# Nanobody variants against an Arthrobacter DUF397 protein

The target was a DUF397 domain-containing protein from an unclassified Arthrobacter.

Target sequence: MIPKTVSELQYQIAQTRISPASYSIGEFGDDRSCIVQAPDGDWETFNGERGKKLDLRRWDDEGDACVFFVGTLWAQTMQLLHKDNL

Starting nanobody, numbered sequentially: QVQLVESGGGLVQPGGSLRLSCAASGFTINDNLMGWFRQDPGKEREFVAALLGRLGLTAYADSVKGRFTISRDNAKNTLYLQMNNPKPEDTAVYYCARISPNYGYDTDGVADYWGQGTQVTVSS

This is the structural model for those sequences.
Amino acid sequence: MIPKTVSELQYQIAQTRISPASYSIGEFGDDRSCIVQAPDGDWETFNGERGKKLDLRRWDDEGDACVFFVGTLWAQTMQLLHKDNL
Amino acid sequence: QVQLVESGGGLVQPGGSLRLSCAASGFTINDNLMGWFRQDPGKEREFVAALLGRLGLTAYADSVKGRFTISRDNAKNTLYLQMNNPKPEDTAVYYCARISPNYGYDTDGVADYWGQGTQVTVSS
Repeated sequence: MIPKTVSELQYQIAQTRISPASYSIGEFGDDRSCIVQAPDGDWETFNGERGKKLDLRRWDDEGDACVFFVGTLWAQTMQLLHKDNL
Repeated sequence: QVQLVESGGGLVQPGGSLRLSCAASGFTINDNLMGWFRQDPGKEREFVAALLGRLGLTAYADSVKGRFTISRDNAKNTLYLQMNNPKPEDTAVYYCARISPNYGYDTDGVADYWGQGTQVTVSS
């Protein structure tokens, strides 16, 4: 089950062998999917690129941000697996 | 050190069922992205199902969705593919694999370890 808090998400994903280069939790990271908390308490999901936040979405619910973030990583993985040339 | 040992292949009738097993050693299935793939002679290897156990994430190829179920038993460190209502087009060699965590980034292969494959034949 997808964790509904960023703290639990960070703990669980660190137990996996998912590449740390594909995500950043709690801070900005270039060339990866990110989930961070903004100073106003809302949650942000985005892709980092050259210091900028691409496809930025803001969430008032932490669980919704976690679900969207994990869904983004999973969708990227599934696109690669569905390619004709494996 | 790392080993994937498949079993459970064989002949099955349409409308029947078959369960494939993949016993893993040298790593923990629950912490890795695991998959089942299949290949017909003269064709490319095809994705069937994937599981990331720790986060409870699964995915299936459209051709098997609703009929096949990927699962695992953490105590036995074993991956499963339950094949319900198999069809003649499901006939193939089925492979268990540990999917590379960097697939699509800096690796040429979808998996860093493969089982030997097990033949499934669905007759009419």

All structures and binding outcomes here were computed predictions, with nothing measured experimentally.

## Variant 1

Introduced into the starting design, Arg54 to Trp (CDR2) and Tyr103 to His (CDR3) produced a predicted loss in binding. Trp54 reached target Pro3 and Ile13 but gave up arginine's hydrogen bond to target Gln12. His103 traded nonpolar contact with target Leu80 and Leu81 for hydrogen bonds to Ser22 and Thr77. CDR1 also lost its bonds to target Arg17. The starting design remained the working design.

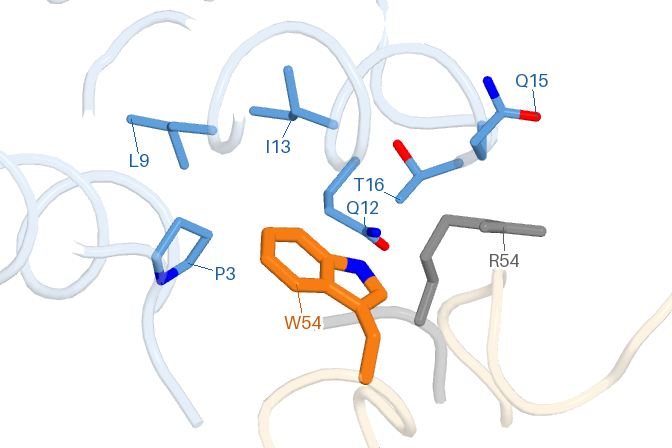
Arg54 to Trp near target Pro3, Gln12 and Ile13, with the old side chain gray, the new one orange and target residues blue. Only one of the repeated predictions is pictured each time, with dashes for its possible hydrogen bonds; a bond that most other predictions lack is treated as absent in the text.

## Variant 2

With Leu55 to Gly (CDR2) and Tyr103 to Ile, the nanobody was predicted to bind far worse. It adopted a different pose, with Ile103 against target Ile18 and Trp74 and the Gly55 backbone bonded to target Arg57. Leu55 had only grazed the target, but shrinking both side chains may have left too little to hold the original orientation.

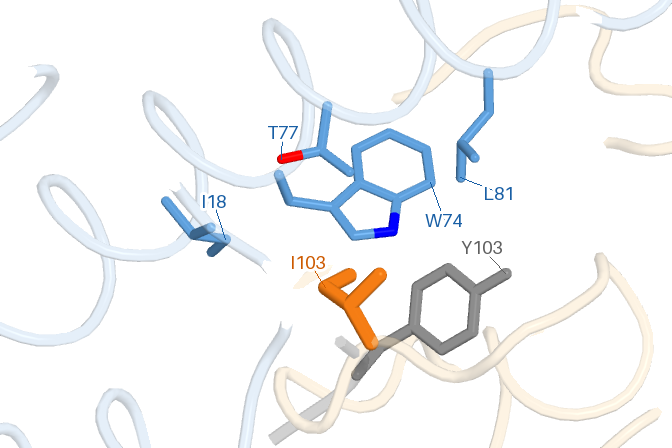
Tyr103 to Ile with target Ile18, Trp74, Thr77 and Leu81, the old binder laid onto the new pose.

## Variant 3

Under Leu55 to Trp and Pro101 to Leu (CDR3), predicted affinity moved upward. The large indole of Trp55 settled against a mostly hydrophobic patch of target Ile2, Pro3, Leu9, Ile13 and Val70, and hydrogen-bonded to Gln12. Pro101 had rested against target Arg17, whereas Leu101 made backbone hydrogen bonds with Arg17 and Ser19 and touched Thr77. Unlike proline, leucine has a backbone NH to donate. Either replacement could have driven the gain, and both entered the working design.

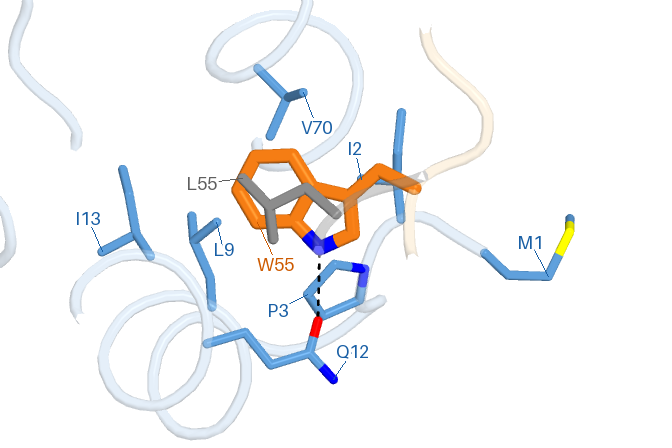
Leu55 to Trp among target Ile2, Pro3, Leu9, Gln12, Ile13 and Val70.

## Variant 4

In the variant with Asn102 to Phe and Tyr105 to Ile, both in CDR3, predicted recognition was far poorer. No reliable binding arrangement emerged. Asn102 had only brushed target Arg17, Ser19 and Pro20, and Tyr105 had no consistent partner, so the old contacts did not explain the loss.

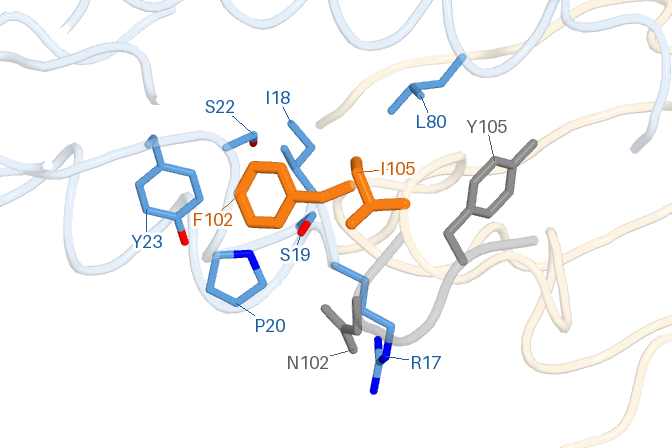
Asn102 to Phe and Tyr105 to Ile near target Arg17, Ser19 and Pro20, the variant laid onto the earlier pose.

## Variant 5

Introduced into the working design, Leu57 to Ala (CDR2) and Asp112 to Ile (CDR3) produced a large loss in predicted binding. Ala57 still met target Trp74, though with a much smaller side chain. Ile112 forfeited aspartate's salt bridge to target Arg17 and lay against Leu86. The pose shifted, and the backbone of binder Thr58 lost its bond to target Trp74. Either replacement could have loosened the fit.

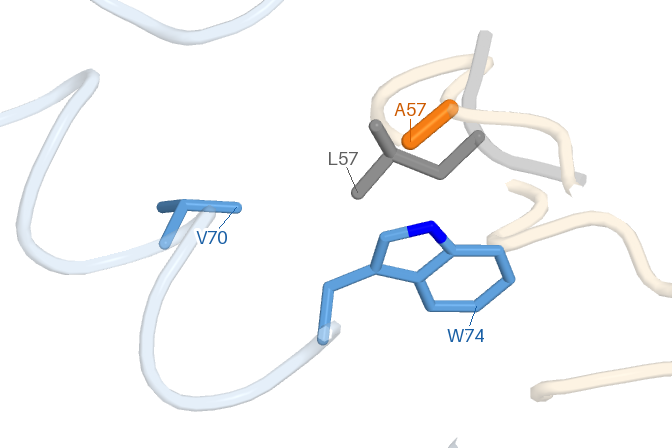
Leu57 to Ala beside target Val70 and Trp74.

## Variant 6

With Arg98 to Tyr (CDR3) and Leu101 to Gln, the binder was expected to bind far worse. Tyr98 replaced a like-charge encounter with target Arg17 by a hydrogen bond, which looked favorable. Gln101, however, kept only contact with that arginine, losing the backbone bonds to target Arg17 and Ser19 and the contact with Thr77. That seemed the likelier cost.

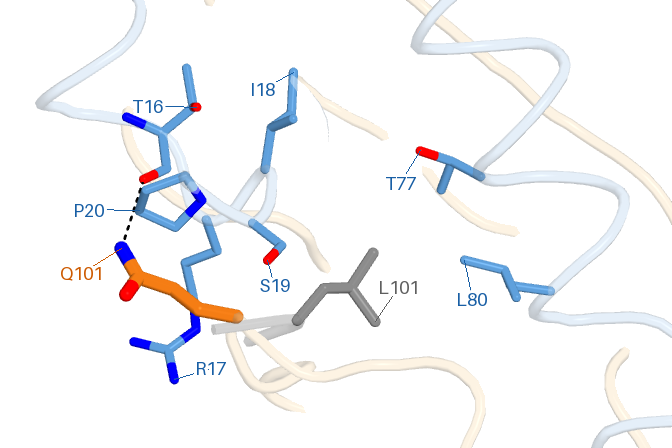
Leu101 to Gln near target Arg17, Ile18, Ser19 and Thr77.

## Variant 7

Under Trp55 to Gly and Asn102 to Asp, modelled affinity fell sharply. The nanobody took a different pose, with Gly55 only skimming target Trp59 and Asp102 against target Thr16. Removing the indole abandoned the hydrophobic patch near the target's N-terminus, suggesting that Trp55 had been an anchor.

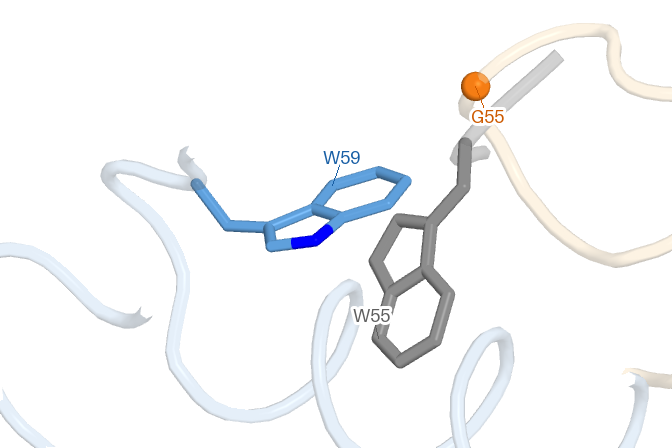
Trp55 to Gly with target Trp59, the old binder laid onto the new pose.

## Variant 8

In the variant with Leu33 to Ile (CDR1) and Leu101 to Tyr, predicted recognition was essentially intact. Ile33 kept contact with target Trp74 and added Thr77. Tyr101 lay against target Ile18 and Ser19 without leucine's backbone bonds, while binder Asp31 regained a backbone bond to target Arg17, perhaps compensating. Neither replacement was carried forward.

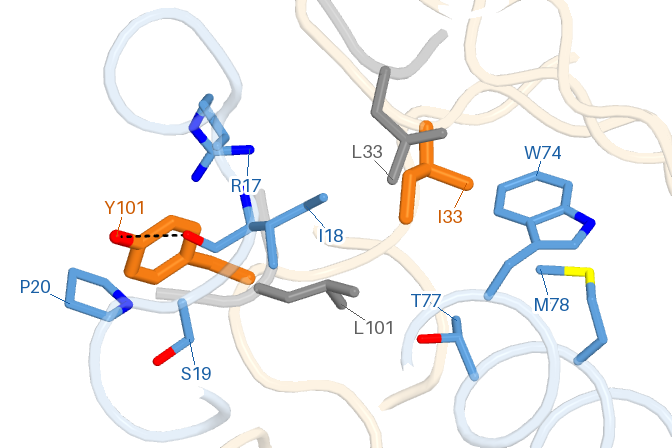
Leu101 to Tyr and Leu33 to Ile with target Ile18, Ser19, Trp74 and Thr77.

## Variant 9

Introduced together into CDR3, Asn102 to Asp and Gly104 to Lys produced a predicted gain in binding. Asp102 turned a glancing approach into a backbone hydrogen bond with target Arg17 and contact with Pro20. Lys104, like the glycine, had no regular partner, although it might have restricted the loop's flexibility. The tolerance of Asp102 here pointed further to Gly55 as the problem in variant 7. Both replacements joined the working design.

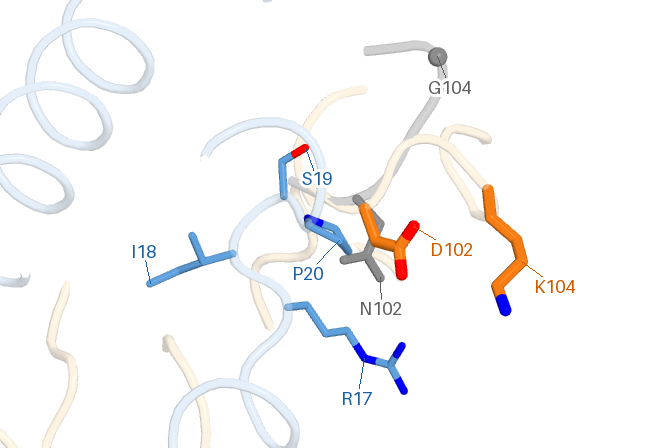
Asn102 to Asp and Gly104 to Lys beside target Arg17, Ile18, Ser19 and Pro20.

## Variant 10

With Asn32 to Ser (CDR1) and Ala59 to Val (CDR2), the nanobody was predicted to bind far worse. Residue 32 was marginal before and after, and Val59 met the same target Trp74 and Met78 as alanine. Yet binder Leu101 and Asp102 lost their backbone bonds to target Arg17. The branched valine may have crowded the target helix and displaced the binder.

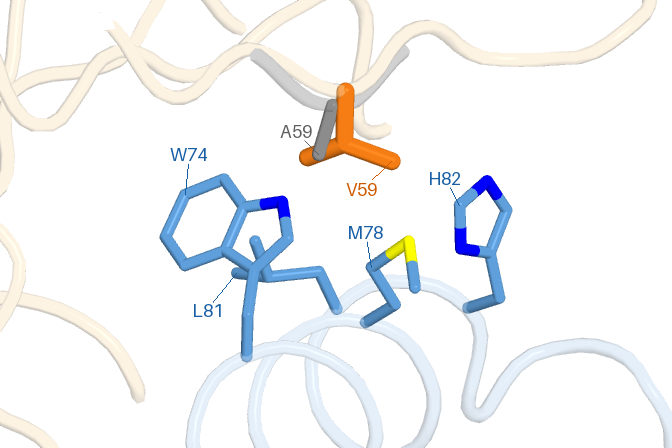
Ala59 to Val near target Trp74, Met78, Leu81 and His82.

## Variant 11

Under Asn32 to Glu and Thr58 to Ile (CDR2), computed affinity dropped steeply. Glu32 gained a salt bridge with target Arg17, but binder Ser100 lost contact with that arginine and Leu101 lost its backbone bond to it. Ile58 also lost threonine's backbone bond to target Trp74. The new charge pair may have competed with CDR3 for Arg17.

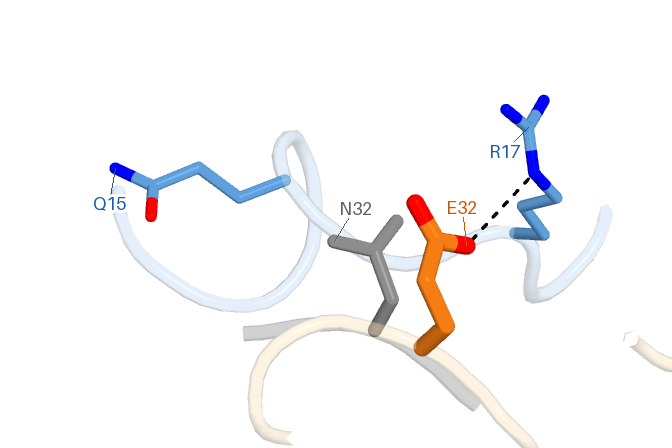
Asn32 to Glu beside target Gln15 and Arg17.

## Variant 12

In the variant with Thr58 to Val and Leu101 to His, predicted recognition was poorer. Valine, close to threonine in shape, preserved the backbone bond to target Trp74. His101 touched target Arg17, Ile18, Ser19 and Thr77 but lacked leucine's backbone bonds. Like Gln101, this polar side chain may have suited the site less than leucine or tyrosine.

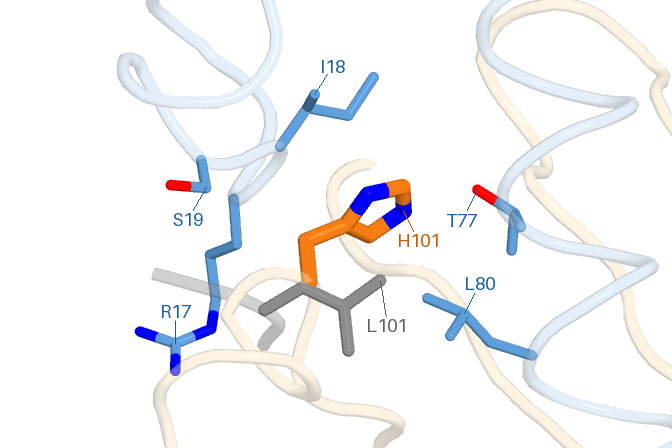
Leu101 to His among target Arg17, Ile18, Ser19 and Thr77.

## Variant 13

Introduced into CDR3, Arg98 to Pro and Asp108 to Ala produced a gain in predicted binding. Pro98 rested against target Arg17 without arginine's repelling charge. Asp108 had lacked a stable partner, whereas Ala108 offered a methyl group to target Leu86. The pose shifted, bringing framework Phe47 onto that leucine too, and binder Leu101 onto target Ile18. Reduced repulsion and added hydrophobic contact could both have helped, and the pair entered the working design.

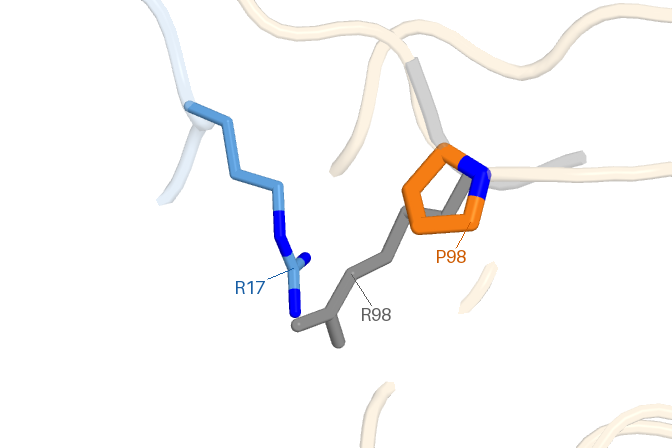
Arg98 to Pro beside target Arg17.

## Variant 14

With Gly56 to Pro (CDR2) and Tyr103 to Gln, binding was expected to be far worse. Pro56 drew closer to target Met1. Tyr103 had by now nestled among target Ile18, Ser22, Leu73, Gln76 and Thr77. Gln103 made hydrogen bonds to target Ser33 and Gln76 but left Ile18, Leu73 and Thr77. Polar contacts seemed a poor substitute for the ring, although proline could also have strained CDR2.

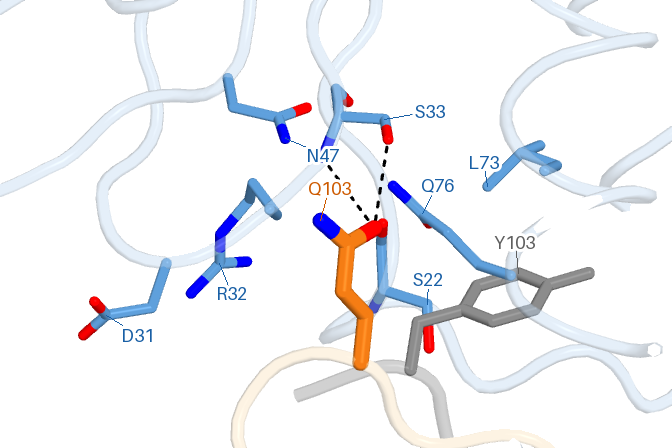
Tyr103 to Gln near target Ser22, Arg32, Ser33, Leu73 and Gln76.

## Variant 15

Under Asn32 to Ser and Ser100 to Asn (CDR3), predicted affinity moved downward. In the working design Asn32 hydrogen-bonded to target Arg17, and the shorter serine no longer engaged the target. Asn100 touched that arginine just as serine had, leaving the missing bond as the more evident explanation.

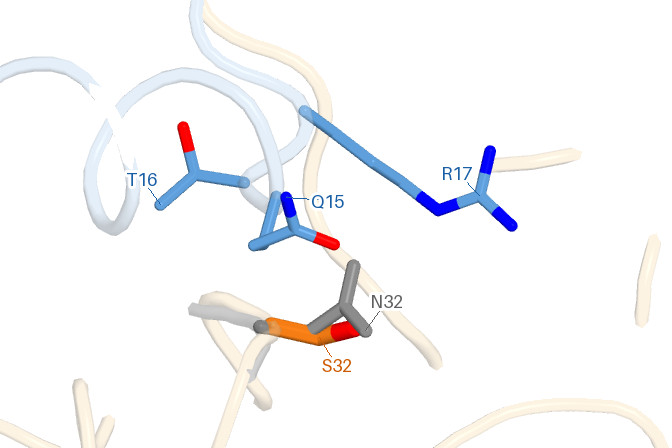
Asn32 to Ser near target Gln15, Thr16 and Arg17.

## Variant 16

In the variant with Phe27 to Asp (CDR1) and Leu57 to Asp, predicted recognition was much poorer. Phe27 had been at the fringe of target Arg17, and Asp27 formed a salt bridge with it, while binder Ser100 lost its contact there. Asp57 put a carboxylate against target Trp74 in place of a hydrophobic side chain, probably at a desolvation cost. Neither replacement was kept.

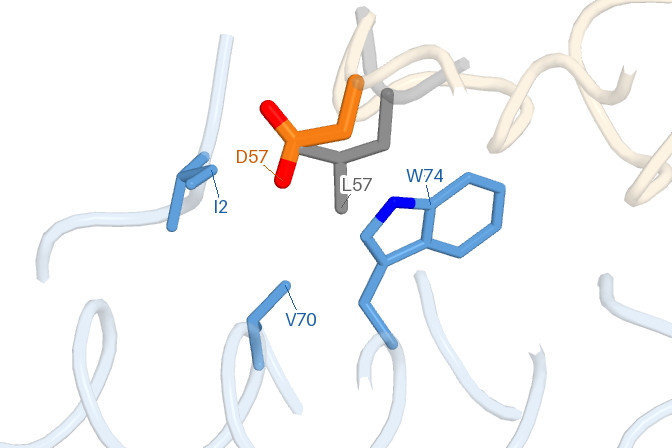
Leu57 to Asp near target Ile2, Val70 and Trp74.

## The final design

Variant 13 was the best overall, with a confidently modelled interface and far better predicted binding than the start. It carried Leu55 to Trp, Arg98 to Pro, Pro101 to Leu, Asn102 to Asp, Gly104 to Lys and Asp108 to Ala.

Final sequence: QVQLVESGGGLVQPGGSLRLSCAASGFTINDNLMGWFRQDPGKEREFVAALLGRWGLTAYADSVKGRFTISRDNAKNTLYLQMNNPKPEDTAVYYCAPISLDYKYDTAGVADYWGQGTQVTVSS

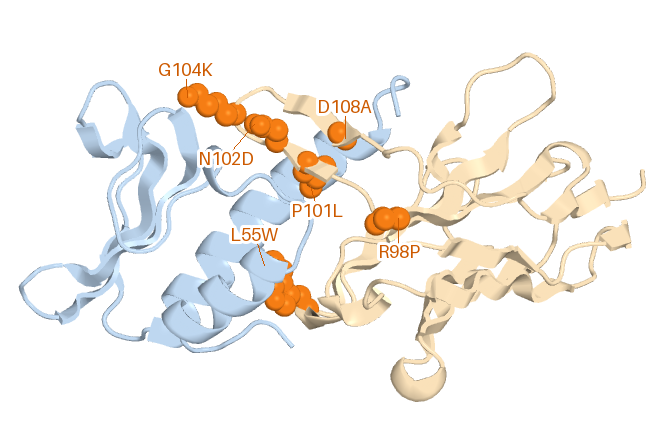
The whole final complex, with the target pale blue, the binder pale orange and side chains differing from the start as orange spheres.

## What the predictions favored

Because replacements came in pairs, individual preferences remained inferences. The predictions favored hydrophobic coverage of the target's helices: binder Trp55 in the patch around target Ile2, Leu9, Ile13 and Val70, binder leucines 33, 52 and 57 around target Trp74, and binder Tyr103 between target Ile18 and Leu73. The target's Leu81 and Leu86 suited nonpolar partners, supplied by binder Phe37, Phe47, Ile99 and Ala108.

Along the target's Arg17 to Ser19 loop, the predictions favored binder Leu101 with its backbone hydrogen bonds, Asn32 as a neutral hydrogen-bond partner and uncharged Pro98. Asp102 and Lys104 were favored together.

On the binder, they argued against glycine at 55, alanine or aspartate at 57, glutamine or histidine at 101, loss of tyrosine at 103 and possibly extra bulk at 59. New CDR1 salt bridges to target Arg17 appeared only in variants predicted to bind far worse, so preserving CDR3's hold on that loop looked more valuable than adding a charge pair.